# Designing a minibinder against ribosomal protein bL17

The target is the bacterial large ribosomal subunit protein bL17.

Target sequence: MEHHKKFRKFGRTADYRKAFVWNLTRSLLLHGRIKTTATRAKEIRSFAEKMITRAKRDTLANRRLMLEKFDAKTVKKLFSEIAPLYKERPGGYTRILKWGNRKNDAAAVSIIELVK

Starting binder sequence: HAEEYFEKINQLFQEANEKVDELEDQGDDEEEEKVYEEFFDQMGELAIEAIQNEGISLEDVVEELYSNQGKGFVMRNITRALVSQLERYFQ

The predicted pose of the binder on its target:
């Protein structure tokens, strides 16, 4: 007798990926750099730079929008510390550095960090 | 039976959180990601088994997931994504 019904496709969807990109972006904003796969670093870069660009306009409305995505600590740092550093820069707030390959599967590993 | 599955749900949360706690001291977000990916896959399989094989309601499983997710921002986001997928899966 079958123990359970056949599993329909229940892989990680866009919902999971979006939640995880937000979690990693939060880590980048809080710590200034993170280590992840090269593919994910590119994904995080796109999202993080959009958030920094929007945060250059420090309005109540923009703070409220960011609070829907991040916790209060992260939003405060984004608007008060991070975005002001880039006020005169139109983009390019992050860079990706090659770190090497993972021991287990040789996946390309990168560091993504905020540009100083 | 429901008690057995709910105990396994709790265990999966505990195991994932313990692994993440060990990794946070090292600052390796890539390895933390692997822990959360494995957690998502394992918990999804367990929830589907509980509902399809043991007749536990989706609502009861969802309530159990939320009661065990804890206070961490990252785990709460992952749990919310899992619940969203389970709700669509059983529509």
């Amino acid at each position: 007798m079958e123990h359970h019904k056949k599993f329909r496709k229940f892989g990680r969807t866009a919902d999971y990926r979006k939640a995880f990109v937000w979690n990693l972006t939060r880590s980048l904003l809080l710590h200034g750099r993170i280590k992840t796969t090269a593919t994910r670093a590119k994904e995080i870069r796109s999202f993080a730079e959009k958030m920094i660009t929007r945060a250059k306009r420090d309005t109540l409305a923009n703070r409220r929008l960011m609070l829907e995505k991040f916790d209060a600590k992260t939003v405060k740092k984004l608007f008060s510390e991070i975005a002001p550093l880039y006020k005169e820069r139109p983009g390019g707030y992050t860079r990706i550095l090659k770190w090497g390959n993972r021991k287990n599967d040789a996946a390309a590993v990168s560091i993504i960090e905020l540009v100083k | 039976h429901a008690e057995e599955y709910f105990e396994k749900i709790n265990q999966l949360f505990q195991e994932a959180n313990e692994k993440v706690d060990e990794l946070e001291d090292q600052g390796d977000d890539e390895e933390e990601e692997k822990v959360y990916e494995e957690f998502f896959d394992q918990m999804g399989e367990l929830a589907i088994e509980a509902i399809q094989n043991e007749g536990i309601s989706l609502e009861d499983v969802v309530e159990e997931l939320y009661s065990n997710q804890g206070k961490g921002f990252v785990m709460r986001n992952i749990t919310r994504a899992l619940v969203s997928q389970l709700e669509r899966y059983f529509q």

None of these binders has been made or tested, and all structures and binding effects are predictions.

1. What happens when the binder's second helix takes Glu37 to Gln and Phe40 to Met? The pair is expected to hurt. In the starting design, both residues lie against target Arg12 and Tyr16, and Glu37 forms a salt bridge with target Arg40. Losing a charge and an aromatic ring may weaken this patch, but the variant cannot be placed reliably on the target, so its own contacts are unknown.

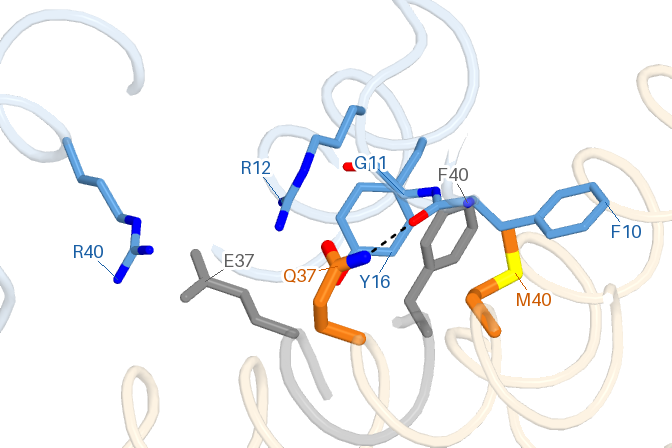
Binder Glu37 to Gln and Phe40 to Met, with old side chains in gray, new ones in orange, and target residues including Arg12, Tyr16 and Arg40 in blue. In every panel, a dashed line is a polar contact in that particular model; a bond that most other predictions lack is treated as absent in the text.

2. How does the binder fare with Phe40 to Arg, Phe73 to Trp and Asn77 to Ser? These replacements are expected to hurt, and the binding geometry becomes uncertain. The new arginine may be repelled by target Arg12. On binder helix 4, serine may be too short to keep Asn77's hydrogen bond to target Asn23.

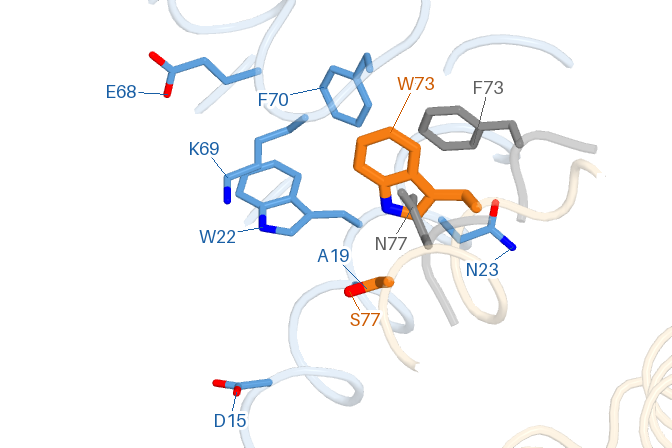
Binder Phe73 to Trp and Asn77 to Ser, near target Trp22, Asn23 and Phe70.

3. What about Asp29 to Glu, Glu49 to Tyr, Phe73 to Gly and Ser84 to Val? Together they are expected to hurt. No dependable complex emerges, but glycine removes the ring that rests on target Arg26, Phe70 and Asp71, and valine lacks the hydroxyl that bonds to target Asp15. Either loss could matter.

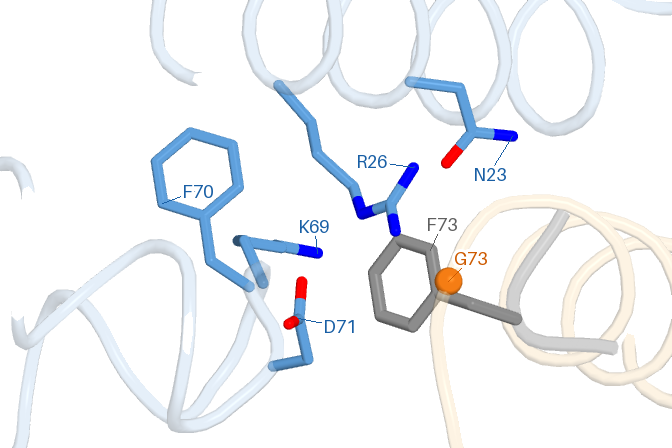
Binder Phe73 to Gly, beside target Arg26, Phe70 and Asp71.

4. What follows from Asp28 to Asn, Glu37 to Ala and Asp41 to Met? The expectation is that they hurt. Binder Glu37 and Asp41 pair with target Arg40 and Arg12 respectively, and neutral side chains cannot keep those salt bridges. This is a plausible cause, though the variant's placement is too doubtful to confirm it.

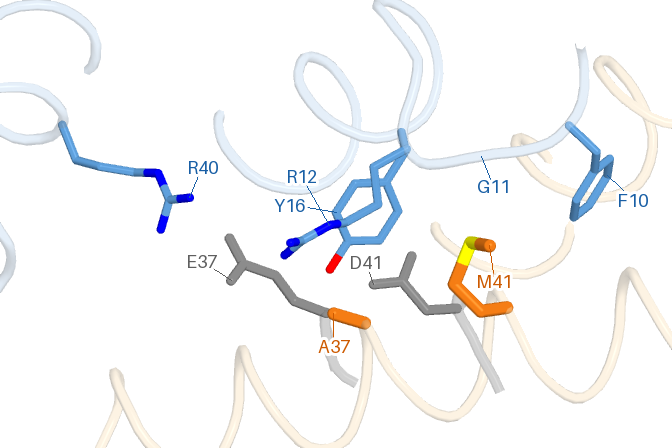
Binder Glu37 to Ala and Asp41 to Met, with target Arg12, Tyr16 and Arg40.

5. How do Glu33 to Ser, Glu37 to Tyr, Phe73 to Val and Ala81 to Asn act together? They are expected to hurt, leaving no clear binding arrangement. The binder gives up the glutamates that pair with target Arg40 and shrinks the side chain facing target Phe70. Their separate effects cannot be told apart.

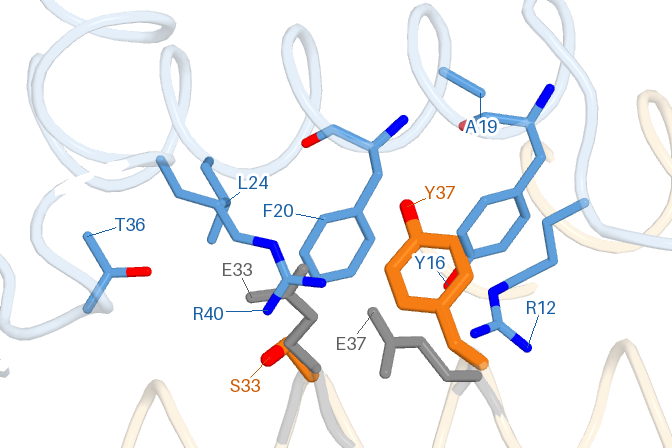
Binder Glu37 to Tyr and Glu33 to Ser, overlaid on the earlier pose near target Tyr16, Phe20 and Arg40.

6. What do Ile48 to Phe, Asn77 to Tyr and Tyr89 to Leu do? This set is expected to hurt. In the running best, Ile48 and Tyr89 touch target Phe10, Tyr89 also bonds with target Arg8, and Asn77 bonds to target Asn23. The new rings may fit poorly, although there is no trustworthy structure to check.

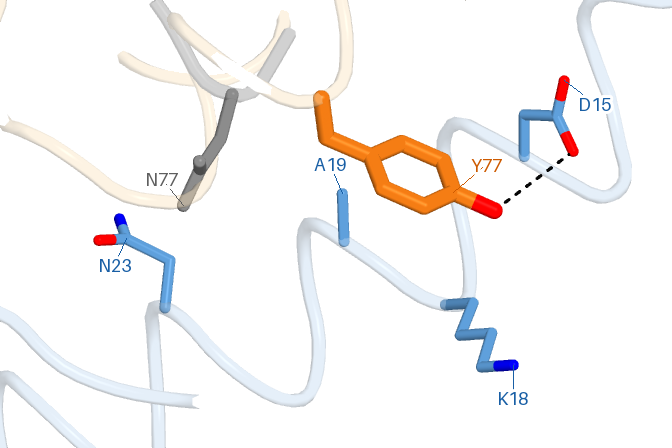
Binder Asn77 to Tyr, near target Lys18, Ala19 and Asn23.

7. What if the binder takes Glu33 to Arg, Glu37 to Lys, Glu49 to His and Tyr89 to Phe? This is expected to hurt badly. Positive side chains now replace the acids that pair with target Arg40. Turning attraction into repulsion could explain so large a setback, but the variant's contacts are unresolved.

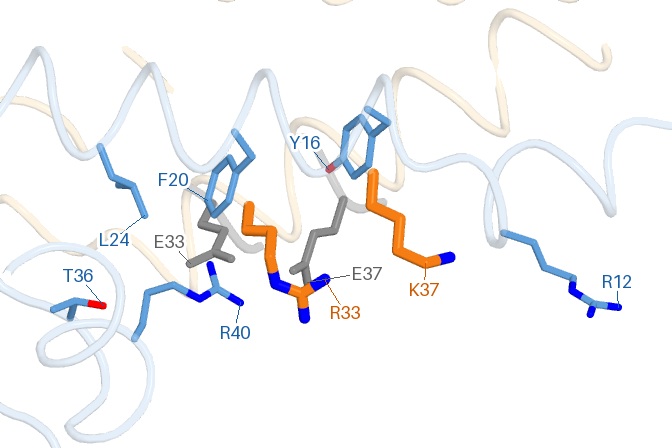
Binder Glu33 to Arg and Glu37 to Lys, with target Arg12, Phe20 and Arg40.

8. Where do Asp41 to Glu, Phe73 to His and Gln85 to Tyr lead? The combination is expected to hurt, and its position on the target is unsettled. Binder Gln85 hydrogen-bonds to target Gly11 and Thr13 in a loop where tyrosine may be too bulky. Glutamate keeps the charge facing target Arg12 but changes its reach.

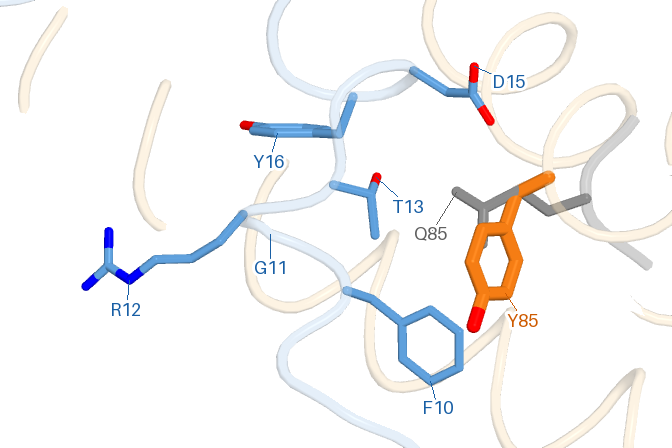
Binder Gln85 to Tyr, beside target Phe10, Gly11 and Thr13.

9. What is the effect of Asp28 to Trp, Glu31 to Trp, Glu33 to Lys and Gln85 to Leu? They are expected to hurt. The tryptophans replace residues with no lasting target contact, leucine gives up glutamine's side-chain hydrogen bonds, and lysine reverses the charge facing target Arg40. Repulsion is a reasonable suspect, though no reliable model shows it.

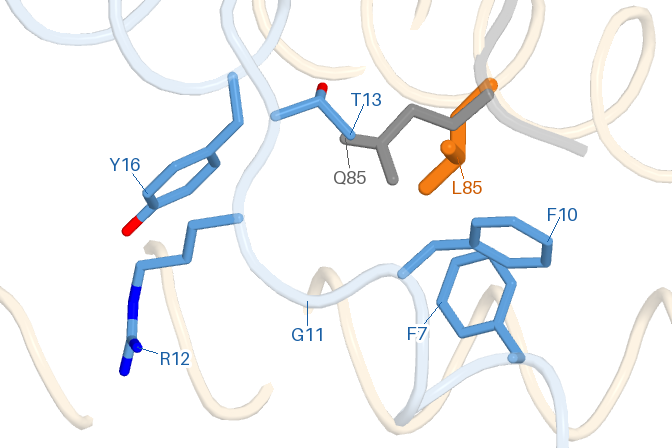
Binder Gln85 to Leu, with target Phe10, Gly11 and Thr13.

10. How does helix 2 respond to Glu37 to Trp and Gly44 to Trp? The replacements are expected to hurt. The binder loses Glu37's salt bridge to target Arg40, while Gly44, which only grazes target Phe10, becomes the largest amino acid. Crowding is possible, but where this variant sits is unclear.

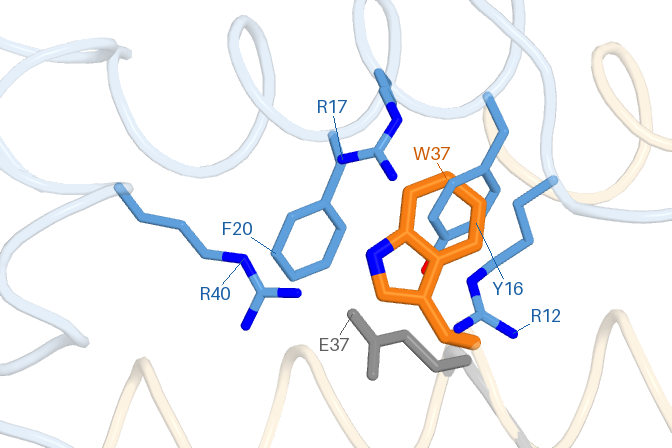
Binder Glu37 to Trp, overlaid on the earlier pose near target Arg12, Tyr16 and Arg40.

11. What comes of Leu86 to Lys, Arg88 to His and Tyr89 to Leu at the end of helix 4? These are expected to hurt, so the starting design remains the running best. Without a convincing complex, the old contacts are the only guide. Lysine puts a charge where leucine meets the nonpolar ring of target Phe10, and mostly neutral histidine probably loses the salt bridge to target Asp15.

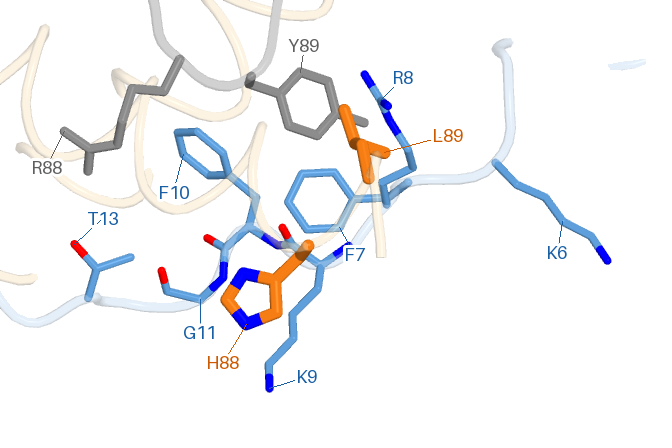
Binder Tyr89 to Leu and Arg88 to His, overlaid on the earlier pose near target Arg8, Phe10 and Thr13.

12. What happens with Tyr5 to Phe, Glu33 to Asn and Val74 to Asp? The set is expected to help, and this variant becomes the running best. Binder Asp74 keeps valine's contacts with target Asn23 and adds a salt bridge to target Arg26, a plausible source of the gain. Asn33 still touches target Phe20 but loses the bridge to target Arg40, which binder Glu30 supplies after leaving target Arg102. Binder Phe5 makes no consistent contact.

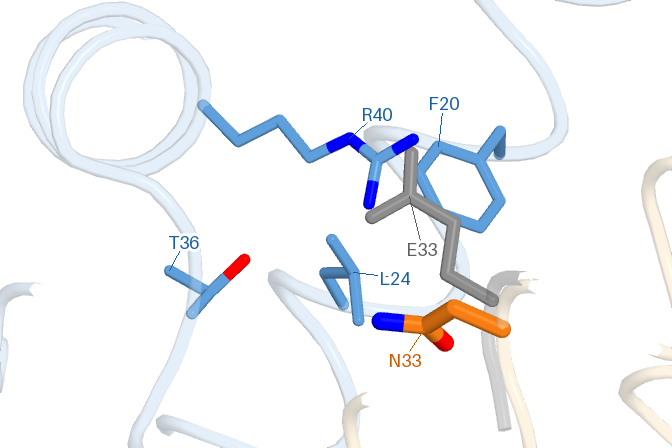
Binder Glu33 to Asn, near target Phe20, Thr36 and Arg40.

13. How do Asp29 to Tyr, Glu30 to Asp and Asn33 to Glu change matters? They are expected to help, and all are carried forward. Binder Tyr29 rests on the nonpolar target Ile34, which aspartate only brushes. The restored Glu33 pairs with target Arg40, while the shorter Asp30 trades target Thr36, Thr37 and Arg40 for a salt bridge to target Arg102. Binder Tyr36 also gains contact with target Phe20. Both packing and charge pairing may contribute.

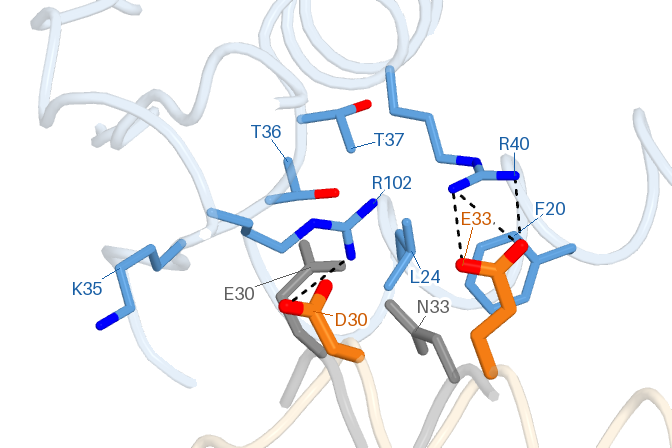
Binder Glu30 to Asp and Asn33 to Glu, with target Phe20, Arg40 and Arg102.

14. What about Glu33 to Lys, Phe73 to Leu, Ile78 to Leu and Gln91 to Lys? These are expected to hurt a great deal. Binder Lys33 stays against target Phe20 but cannot pair with target Arg40. Elsewhere little is lost: Leu73 keeps target Arg26 and adds Asp71, Leu78 keeps target Tyr16 and Ala19, and Lys91 finds no stable partner. The charge reversal is the likeliest cause, though it is not isolated.

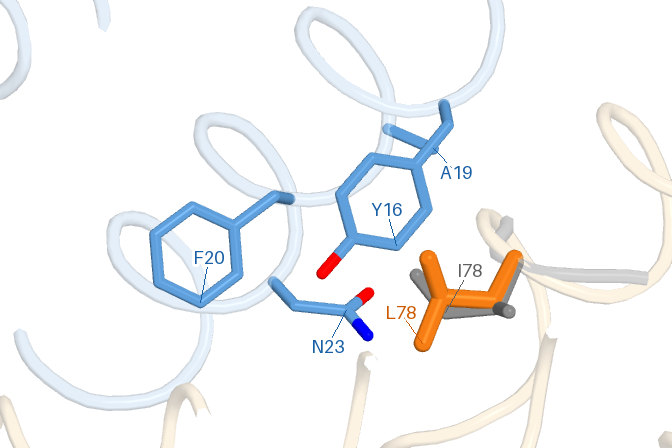
Binder Ile78 to Leu, beside target Tyr16, Ala19 and Phe20.

15. What do Glu24 to Gly, Phe73 to Asp and Ala81 to Tyr bring? They are expected to hurt severely, and the binder has no well-defined placement. Glycine removes a hydrogen bond to target Ser27 and may loosen binder helix 1. Aspartate removes the ring lying on target Arg26, and tyrosine may not fit where the small alanine meets target Asp15.

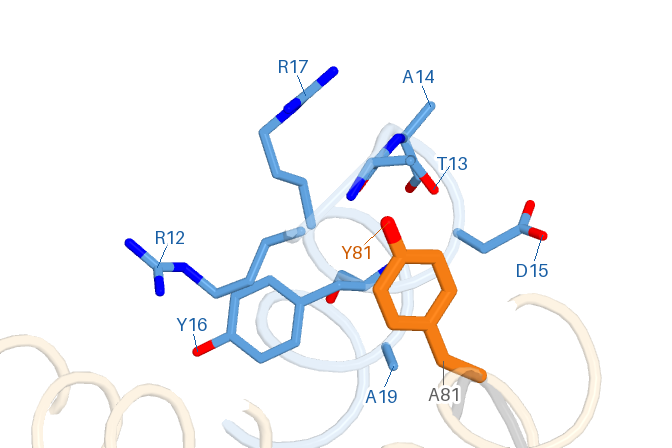
Binder Ala81 to Tyr, overlaid on the earlier pose near target Asp15, Tyr16 and Ala19.

16. How does the binder fare with Gly27 to Met, in a loop, and Glu37 to Gln? The pair is expected to help and joins the running best. Binder Glu37 has no salt bridge in the preceding design, so removing its charge may cost less than in variant 1. Gln37 keeps its packing against target Arg12 and Tyr16 and adds a hydrogen bond from its own backbone to that tyrosine, while Met27 only skims target Arg33 and Lys35. Binder Asp41 and Ile78 gain packing on target Arg12 and Phe20 respectively, but binder Phe40 leaves target Phe10, and Gln85 loses its bond to the backbone of target Thr13. These mixed shifts single out no cause.

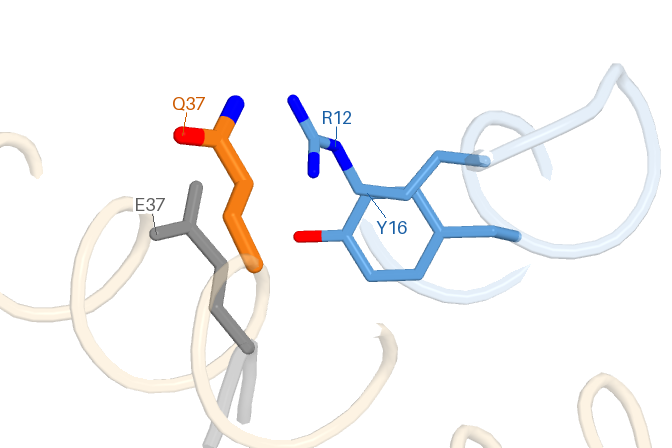
Binder Glu37 to Gln, with target Arg12 and Tyr16.

17. What follows from Phe40 to Met and Asn77 to Leu? They are expected to make little difference, and the running best stays as it is. Binder Met40 keeps target Tyr16 and exchanges Arg12 for Phe10 and Gly11. Leu77 swaps a hydrogen bond to target Asn23 for packing against target Trp22 and Lys69. Polar contacts form elsewhere with target Arg102, Asn23 and Gly11, while binder Gln37 and Asp41 stop packing against target Arg12. The gains and losses may cancel.

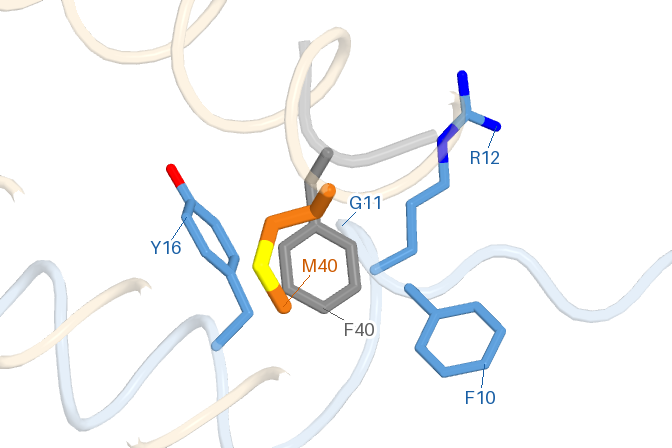
Binder Phe40 to Met, among target Phe10, Gly11, Arg12 and Tyr16.

18. What is the effect of Leu23 to Ala, Phe40 to Met, Phe73 to His and Gln85 to Leu? Together they are expected to help, making this variant the running best. Binder Met40 again reaches target Phe10, Gly11 and Tyr16, and Leu85 gives up hydrogen bonds while lying against target Phe10, Thr13 and Asp15. More nonpolar cover for that phenylalanine may be the benefit. His73 keeps target Phe70 and Asp71 but leaves Arg26, and binder Ala23 stays off the interface. Binder Asp30, Glu32 and Glu33 gain contacts, while Gln37 and Asp41 again lose packing on target Arg12. Met40, His73 and Leu85 each appear in earlier setbacks, a reminder that a group's outcome does not settle the worth of each member.

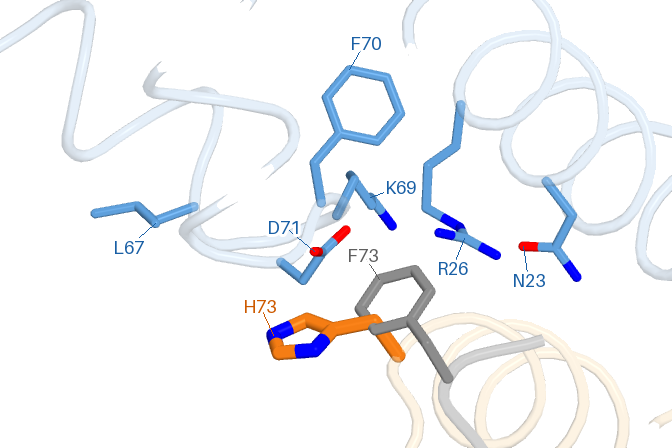
Binder Phe73 to His, near target Arg26, Phe70 and Asp71.

19. What if helix 4 takes His73 to Ile, Asp74 to Lys and Asn77 to Gln? This is expected to hurt greatly, and the replacements are dropped. Lysine puts a positive charge where binder Asp74 pairs with target Arg26. The other replacements may disturb packing against target Phe70 and the hydrogen bond to target Asn23. With no credible bound structure, these explanations remain inferences.

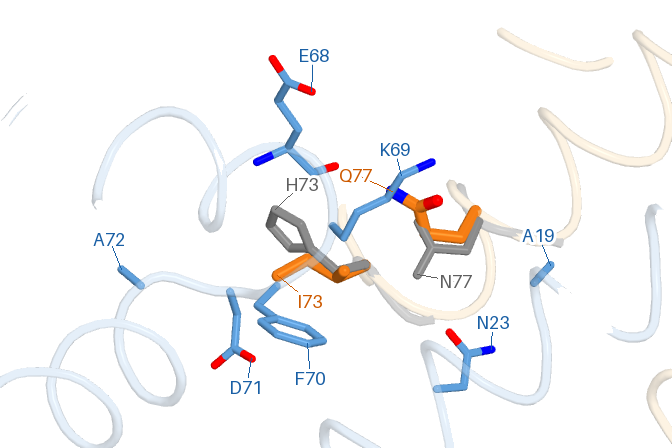
Binder His73 to Ile and Asn77 to Gln, overlaid on the earlier pose near target Asn23, Phe70 and Asp71.

The overall best is variant 18, which is predicted to be far better than the start and has a confidently modelled interface. It carries Tyr5 to Phe, Leu23 to Ala, Gly27 to Met, Asp29 to Tyr, Glu30 to Asp, Glu37 to Gln, Phe40 to Met, Phe73 to His, Val74 to Asp and Gln85 to Leu.

Its sequence: HAEEFFEKINQLFQEANEKVDEAEDQMDYDEEEKVYQEFMDQMGELAIEAIQNEGISLEDVVEELYSNQGKGHDMRNITRALVSLLERYFQ

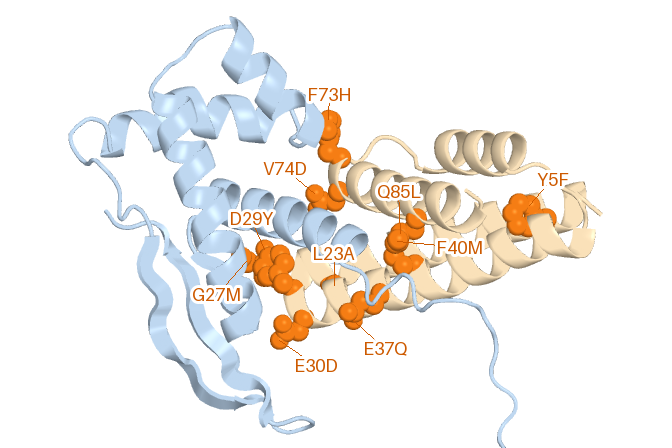
The whole final complex, with the target in pale blue, the binder in pale orange, and side chains that differ from the start as orange spheres.

Against this target, the predictions favor an interface carried by binder helices 2 and 4, with complementary charges. Acids at binder positions 30, 33 and 74 meet target Arg102, Arg40 and Arg26 respectively, and binder Arg88 meets target Asp15.

They also favor nonpolar side chains around target Phe10, supplied by binder Met40, Ile48, Leu82, Leu85 and Leu86. Binder Tyr36 and Ile78 cover target Tyr16, and rings at binder positions 29 and 73 lie against target Ile34 and Phe70 respectively. Polar side chains complete the fit: binder Gln37 and Asp41 bond to the target backbone around Gly11, Asn77 to target Asn23, and Ser84 to target Asp15.

The predictions most clearly disfavor positive charge at binder positions 33 and 74, opposite target arginines. Variants with large aromatics at binder positions 37, 44, 77, 81 or 85 also fare poorly. Because every variant combines replacements, these preferences are inferred from patterns, and none is established for one residue alone.